The target was a ubiquitin-like domain-containing protein from a viral metagenome, possibly one domain of it: MSHWDLDRPQGTTVTTPVGTCAIEPGSDFVSIVKSAARNAGLGKISVYLNGDLVAEEDAPDTIEQGDKIEIKPYDKAGS

The starting binder was an antibody Fv: VH: EVKLHQSGAELVNPGASVKISCKAPGYAFGWYYMEWVKQRPGHGLEWIGEIDPYDGNTNYNEKFKDKATFTADTSSNTAYMQLSSLTSDDSAVYYCAKDLIIYWGQGTTVTVSS VL: DIELTQSPSSMYASLGERVTITCKASQDISYNLNWFQQKPGKSPKTLIYHTDLLDDGVPSRFSGSGSGQDYSLIISSLEFEDMGIYYCLQYYNKPFTFGGGTKLELK

Predicted starting complex, target first:
Amino acid sequence: MSHWDLDRPQGTTVTTPVGTCAIEPGSDFVSIVKSAARNAGLGKISVYLNGDLVAEEDAPDTIEQGDKIEIKPYDKAGS
Amino acid sequence: EVKLHQSGAELVNPGASVKISCKAPGYAFGWYYMEWVKQRPGHGLEWIGEIDPYDGNTNYNEKFKDKATFTADTSSNTAYMQLSSLTSDDSAVYYCAKDLIIYWGQGTTVTVSS
Amino acid sequence: DIELTQSPSSMYASLGERVTITCKASQDISYNLNWFQQKPGKSPKTLIYHTDLLDDGVPSRFSGSGSGQDYSLIISSLEFEDMGIYYCLQYYNKPFTFGGGTKLELK
Repeated sequence: MSHWDLDRPQGTTVTTPVGTCAIEPGSDFVSIVKSAARNAGLGKISVYLNGDLVAEEDAPDTIEQGDKIEIKPYDKAGS
Repeated sequence: EVKLHQSGAELVNPGASVKISCKAPGYAFGWYYMEWVKQRPGHGLEWIGEIDPYDGNTNYNEKFKDKATFTADTSSNTAYMQLSSLTSDDSAVYYCAKDLIIYWGQGTTVTVSS
Repeated sequence: DIELTQSPSSMYASLGERVTITCKASQDISYNLNWFQQKPGKSPKTLIYHTDLLDDGVPSRFSGSGSGQDYSLIISSLEFEDMGIYYCLQYYNKPFTFGGGTKLELK
């Protein structure tokens, strides 16, 4: 068995310090990040897309199938 | 460094309106909520509400829903708060703040005279 | 609305003293709490966000802790520049609410 559920954390996901959620591909990137950050209680964040730090002005319009979004507390050393 | 720059002090008559601006240069304005806060002399701080510049959604503290109106202009990276039907209770320093109230503007003093 | 009760409302402390200011919420706010310092005629300055995250440029003598309903701001060794009024803020539920403030004065 290679997969239990295609909509589970191993697919298209957003991860914050409080957990990982499955995301529908095609969802608006900025809206998902803002919602996830607020749910995690984070006002200052660093956003990683597939391991790469994303500047706010360079964010994609939509989330693609298989994307892994990671939201962490802001770390200026990692910027 | 984030700098929020607010419009200057206002001296206004009772019953008038005032529009305060908050300019947020140097980053993606639509990524953050803009919060508005009231501080009266010798009193604490009160959250007025917020606007999401990305989609224009607003959330008002019920206490201020008939007093304050938020707008945002993404082309100029500027948020606005309009205060209507001014009374002496509206005399205060008003702040904008972003990122769940981490970065603060310098404040705008509104004085309502007779 | 979530009420935040700060204690003490004012205090005197000596240079080099460890200072603790508390903020008690009327319900669990799950770490959604910031601390600010305000000096006369100035806007608030953020010290700590999200309970224990030190804002950029804030001296390491400031720290935060807490969980649930009970939160603290700690100054490990008081300096002259630390005089002012300290506020907490919860952003767990709307309306966001502030504590009443703690005035910190040097002896």

All structures and outcomes here were computed, and none was measured. Binder residues carry H: for the heavy chain or L: for the light chain, target residues have no prefix, and numbering is sequential along each chain.

The site combined charged side chains with nonpolar surface and exposed backbone. The helical residues K34 and R38 faced heavy-chain carboxylates, while F29, V30, V33 and E56 lay against CDR-H1. A loop running from G41 to K44 met CDR-H3 and the light chain.

The first design carried H:Y54D in CDR-H2, where the tyrosine had hydrogen-bonded to D28 and rested against D28 and V30. It scored below the start, which remained the running best. The aspartate formed a salt bridge with K34, but the tyrosine's contacts disappeared and H:Y32 let go of E56. Another charge partner for K34 apparently could not repay those losses.

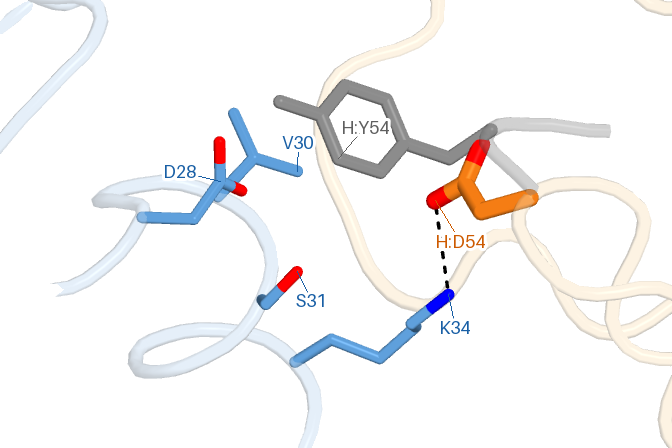
H:Y54D beside D28, V30, S31 and K34, with the old side chain gray, the new one orange and target residues blue. Only one of the repeated predictions is pictured each time, with dashes for its possible hydrogen bonds; the discussion ignores those that don't recur across predictions.

The swap L:K94F replaced a CDR-L3 lysine that sat close to the similarly charged R38. This design was predicted to bind more tightly and became the running best. The phenylalanine only grazed R38, so the gain probably came more from relieving repulsion than from new packing.

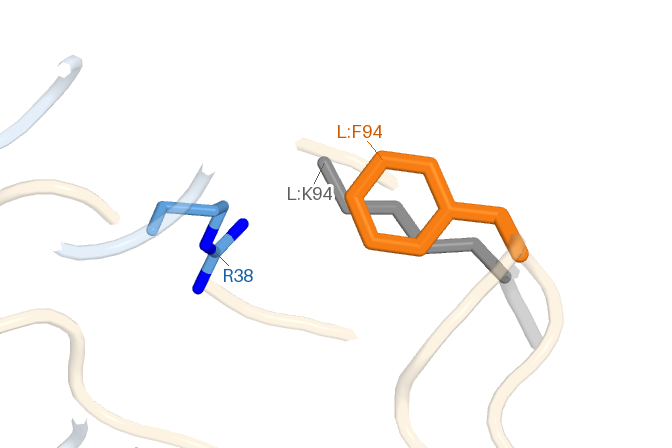
L:K94F beside target R38.

Also in CDR-L3, L:Y92N changed a tyrosine that had no persistent contact with the target. The design scored about level with the running best and was not kept. Asparagine likewise found no lasting partner, suggesting that this position contributed little to recognition.

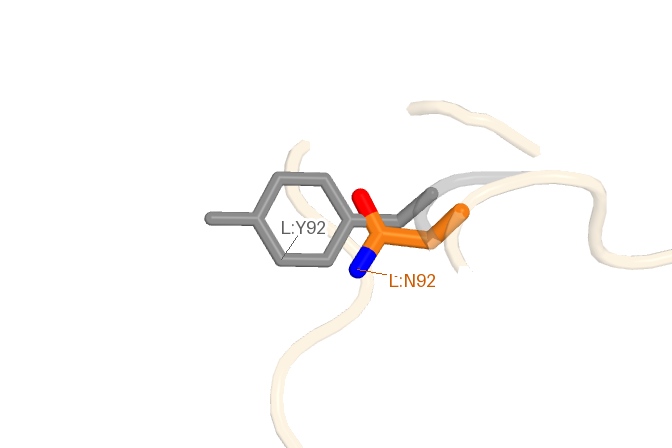
L:Y92N, with no target residue near enough to draw.

In CDR-L2, L:H50Y exchanged a histidine that lay against G41 and L42 and hydrogen-bonded to the G41 backbone. Predicted binding was weaker, and the histidine stayed. Tyrosine preserved the packing but lost the hydrogen bond, probably because its hydroxyl sits farther out than the histidine's ring nitrogens.

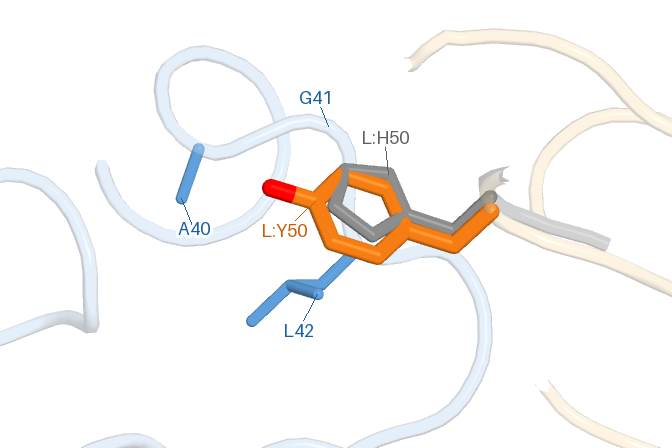
L:H50Y with target A40, G41 and L42.

H:Y103V removed a CDR-H3 tyrosine that leaned on K44 and hydrogen-bonded to it. The design scored above the running best, and the swap was carried forward with L:K94F. Valine scarcely reached K44, which now touched H:D99 and lost its salt bridge to L:D56. The lysine may have settled differently beside a smaller neighbor, but the contacts do not clearly explain the gain.

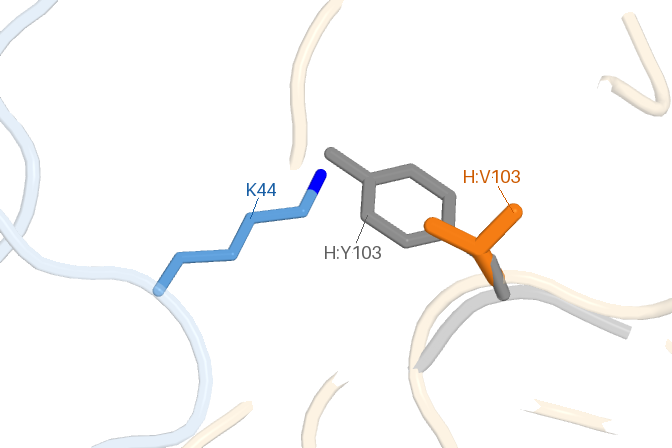
H:Y103V beside target K44.

In CDR-H1, H:Y33N replaced a ring that lay across K34 and R38. Predicted binding was essentially unchanged, and the tyrosine was retained. Asparagine made a hydrogen bond to K34, which seems to have roughly balanced the lost packing.

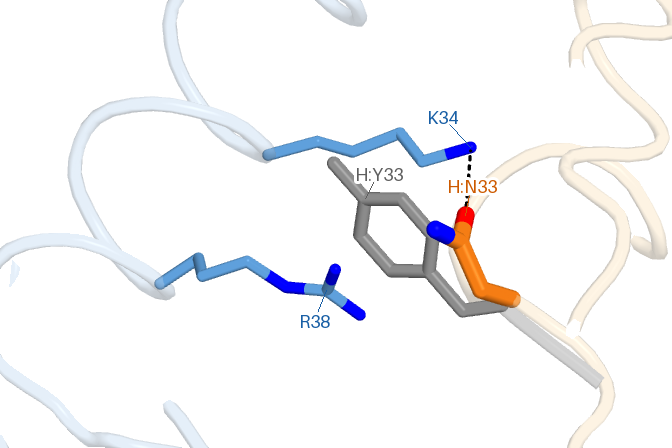
H:Y33N with target K34 and R38.

H:W31A cut back a CDR-H1 tryptophan that nestled among F29, V30, V33, E56 and A59 and hydrogen-bonded to the E56 backbone. This design scored far below the running best. The binder shifted, with the alanine touching A37, H:F29 meeting target F29, V47 and V54, and neighboring hydrogen bonds to K34 and E56 breaking. The broad indole had probably anchored the loop on a largely nonpolar patch that a methyl group could not cover.

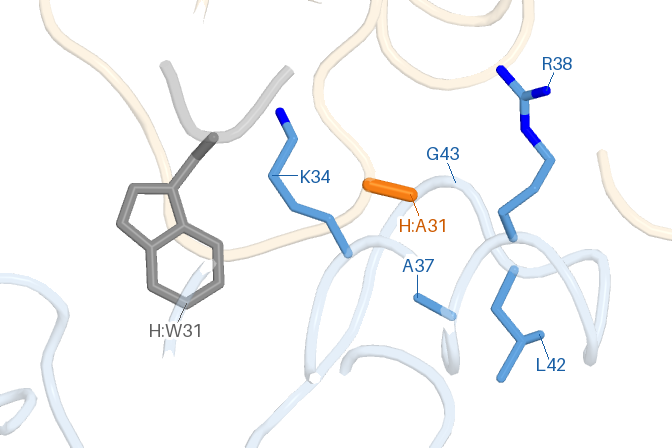
H:W31A with target K34, A37, R38, L42 and G43, the old binder laid onto the new pose.

The CDR-H2 swap H:D52I took out an aspartate that formed a salt bridge with K34. The design was predicted to bind far more weakly. It could not be placed reliably on the target, so its contacts were unknown. A plausible cause was that the lysine's charge now faced a branched hydrocarbon in place of a carboxylate.

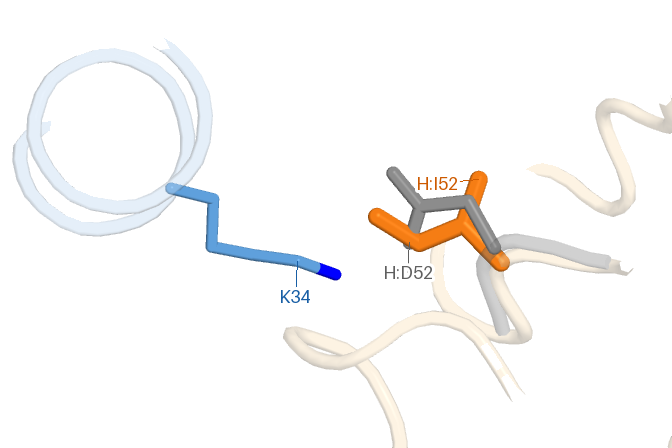
H:D52I near target K34, the variant laid onto the earlier design's pose.

L:Y91R altered a CDR-L3 tyrosine that covered G41 and hydrogen-bonded to its backbone. The design fell far below the running best. Arginine lost that hold and brought a positive charge near R38, while H:D99 came away from G43 and K44. Repulsion and the missing backbone contact probably both contributed.

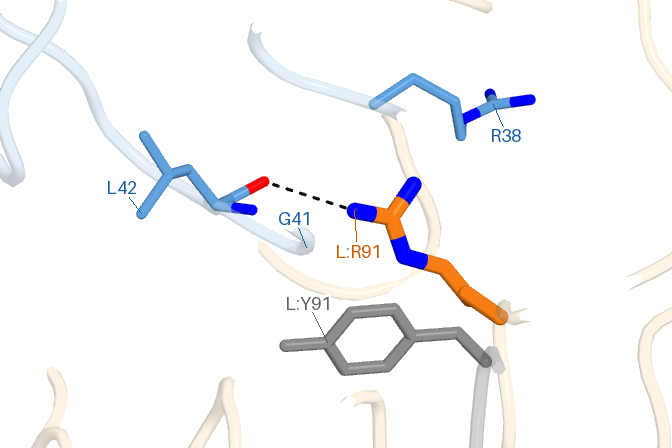
L:Y91R with target R38, G41 and L42.

H:L100V shortened the CDR-H3 leucine that rested on G43. Predicted binding weakened, so the leucine stayed. Valine still touched G43, but H:D99 and H:I102 no longer did, and the salt bridge from H:E35 to R38 was lost. A shorter side chain, branched closer to the backbone, may have changed how the loop sat.

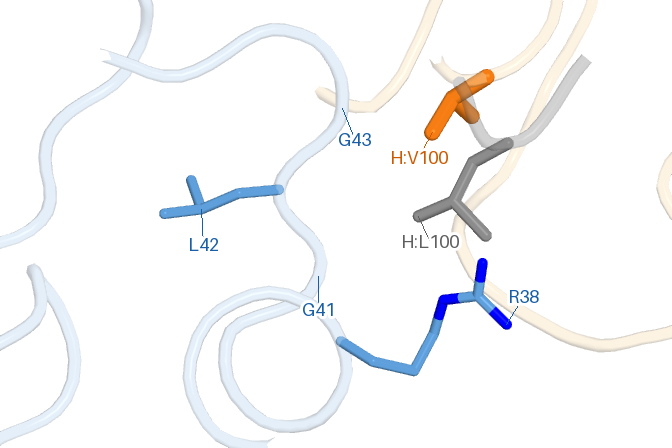
H:L100V with target R38, G41, L42 and G43.

H:L100F put an aromatic ring in place of the same leucine on G43. This design was predicted to bind much more weakly than the running best. Phenylalanine reached both G43 and K44, but in a shifted pose that separated H:E35 from R38, H:W31 from V33 and H:D99 from G43. Together with the valine result, this suggested that shape mattered here beyond simple hydrophobicity.

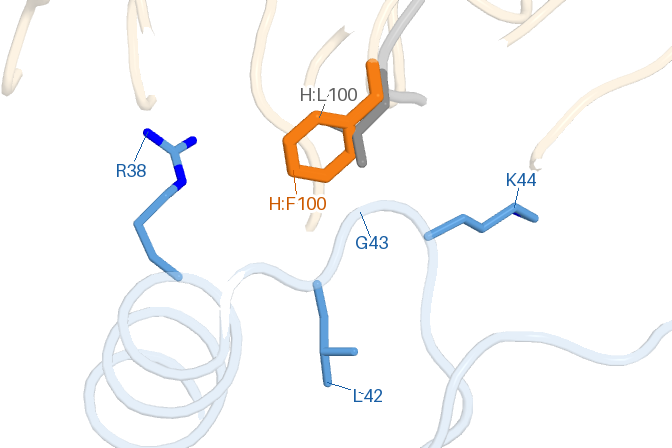
H:L100F with target R38, L42, G43 and K44, the old binder laid onto the new pose.

Next door, H:D99Q replaced an aspartate that lay against G43 and K44. The design scored far below the running best and yielded no trustworthy model of the complex. Glutamine is longer and neutral, so it may have crowded the loop or given up useful negative charge at a basic site, but there were no contacts to settle the question.

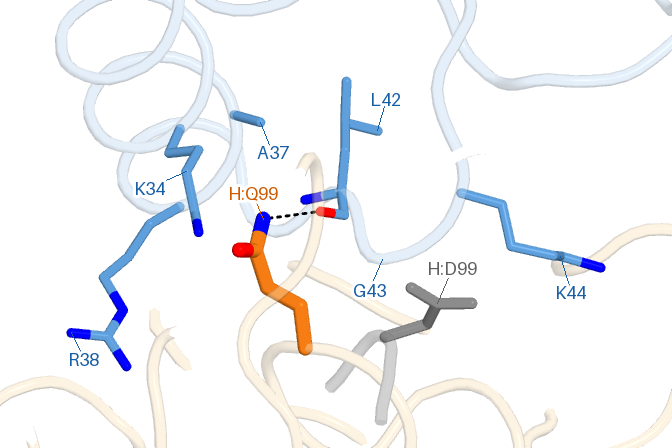
H:D99Q with target K34, A37, R38, L42, G43 and K44.

Back in CDR-H1, H:Y32H exchanged a tyrosine that touched E56 and hydrogen-bonded to it. The design was predicted to bind more tightly, and the swap joined L:K94F/H:Y103V in the running best. Histidine kept these interactions, and H:A28 gained a backbone hydrogen bond to E56. The smaller ring may have let the loop draw closer to the glutamate.

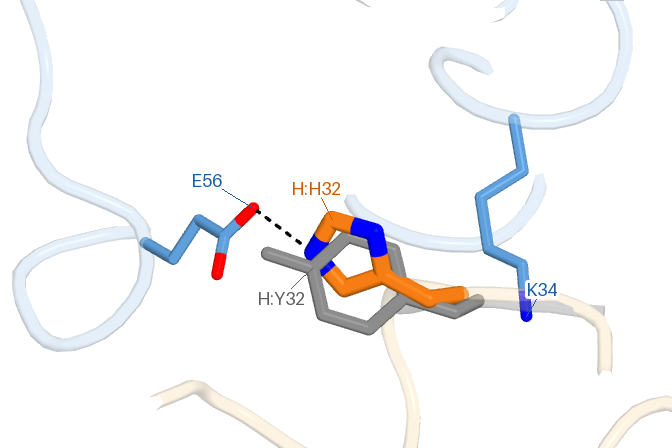
H:Y32H with target K34 and E56.

L:F94Y added a hydroxyl to the phenylalanine that grazed R38. The design scored on a par with the running best, and phenylalanine was kept. Tyrosine hydrogen-bonded to R38, and H:L100 also reached that arginine. The new bond may only have replaced one to water, consistent with removal of the lysine being what mattered at this position.

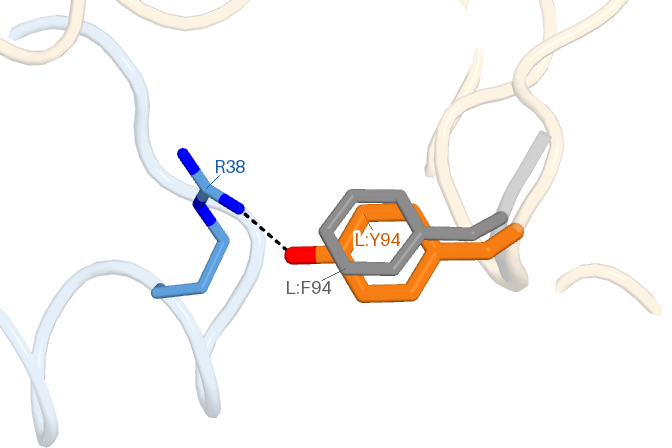
L:F94Y beside target R38.

In CDR-L2, L:D55L removed an aspartate that formed a salt bridge with K44. The design was predicted to bind more weakly and was set aside. Leucine made only glancing contact with K44, which also parted from H:D99 and H:I102, although L:Y49 gained a hydrogen bond to its backbone. The carboxylate had probably helped to hold the lysine against CDR-H3.

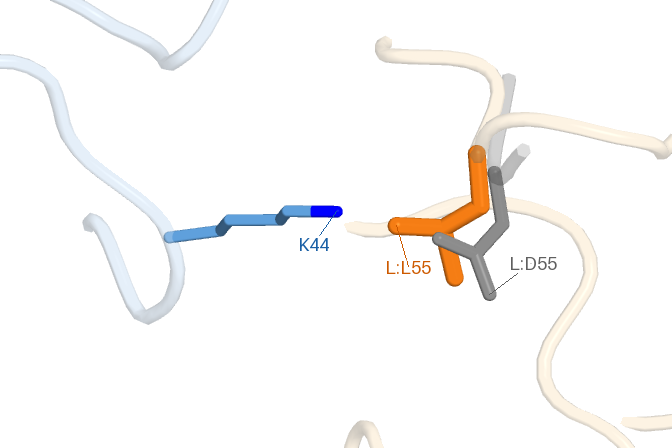
L:D55L beside target K44.

H:L100A trimmed the leucine on G43 to a methyl group. The design scored below the running best. Alanine hardly reached G43 and the other contacts held, pointing to a simple loss of packing. With valine, phenylalanine and alanine all scoring lower, leucine appeared to fit this space best among the residues tried.

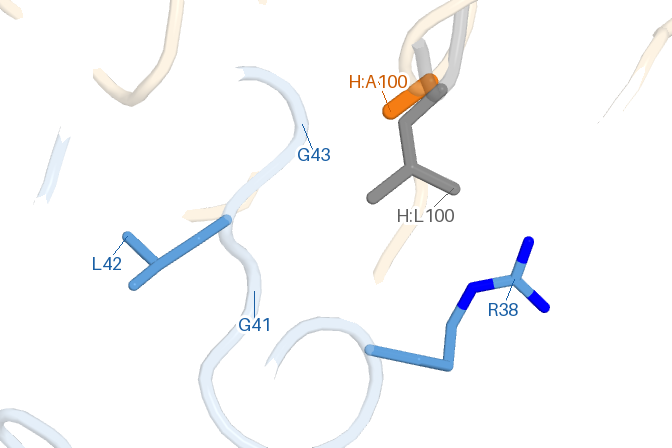
H:L100A with target R38, G41, L42 and G43.

The best design overall, H:Y32H/H:Y103V/L:K94F, scored far above the start and had a confidently predicted interface: VH: EVKLHQSGAELVNPGASVKISCKAPGYAFGWHYMEWVKQRPGHGLEWIGEIDPYDGNTNYNEKFKDKATFTADTSSNTAYMQLSSLTSDDSAVYYCAKDLIIVWGQGTTVTVSS VL: DIELTQSPSSMYASLGERVTITCKASQDISYNLNWFQQKPGKSPKTLIYHTDLLDDGVPSRFSGSGSGQDYSLIISSLEFEDMGIYYCLQYYNFPFTFGGGTKLELK

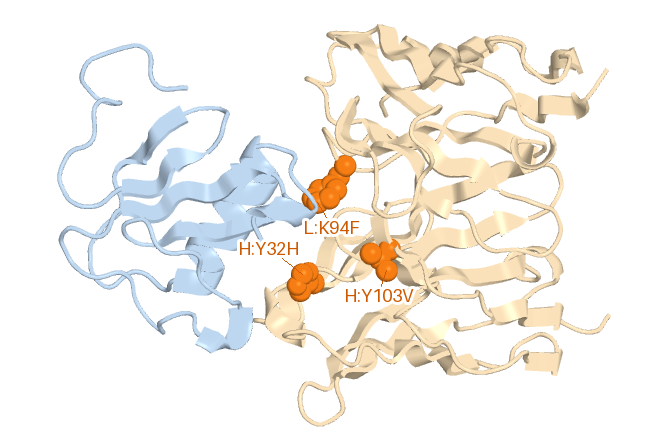
The whole final complex, with the target pale blue, the binder pale orange and side chains that differ from the start as orange spheres.

For this target, the predictions favored a large aromatic anchor at H:W31 on the patch around F29, V30 and V33, and carboxylates facing the basic residues. H:D52 paired with K34, L:D55 paired with K44, and H:D99 lay beside G43 and K44. H:E35 and H:E50 paired with R38, though neither was varied. The glycine-containing loop was best matched by hydrogen bonds from L:H50 and L:Y91 to the G41 backbone and by leucine at H:100 over G43, while tyrosine at H:54 suited D28 and V30.

Elsewhere the predictions preferred a compact hydrogen-bonding ring at H:32, the smaller valine at H:103 and an uncharged aromatic residue at L:94, and they tolerated asparagine at H:33 or L:92. They disfavored positive charge near R38, hydrophobic replacements for the aspartates at H:52 and L:55, a shrunken anchor at H:31, and either more or less bulk at H:100. An added hydrogen bond or salt bridge did not by itself ensure tighter predicted binding.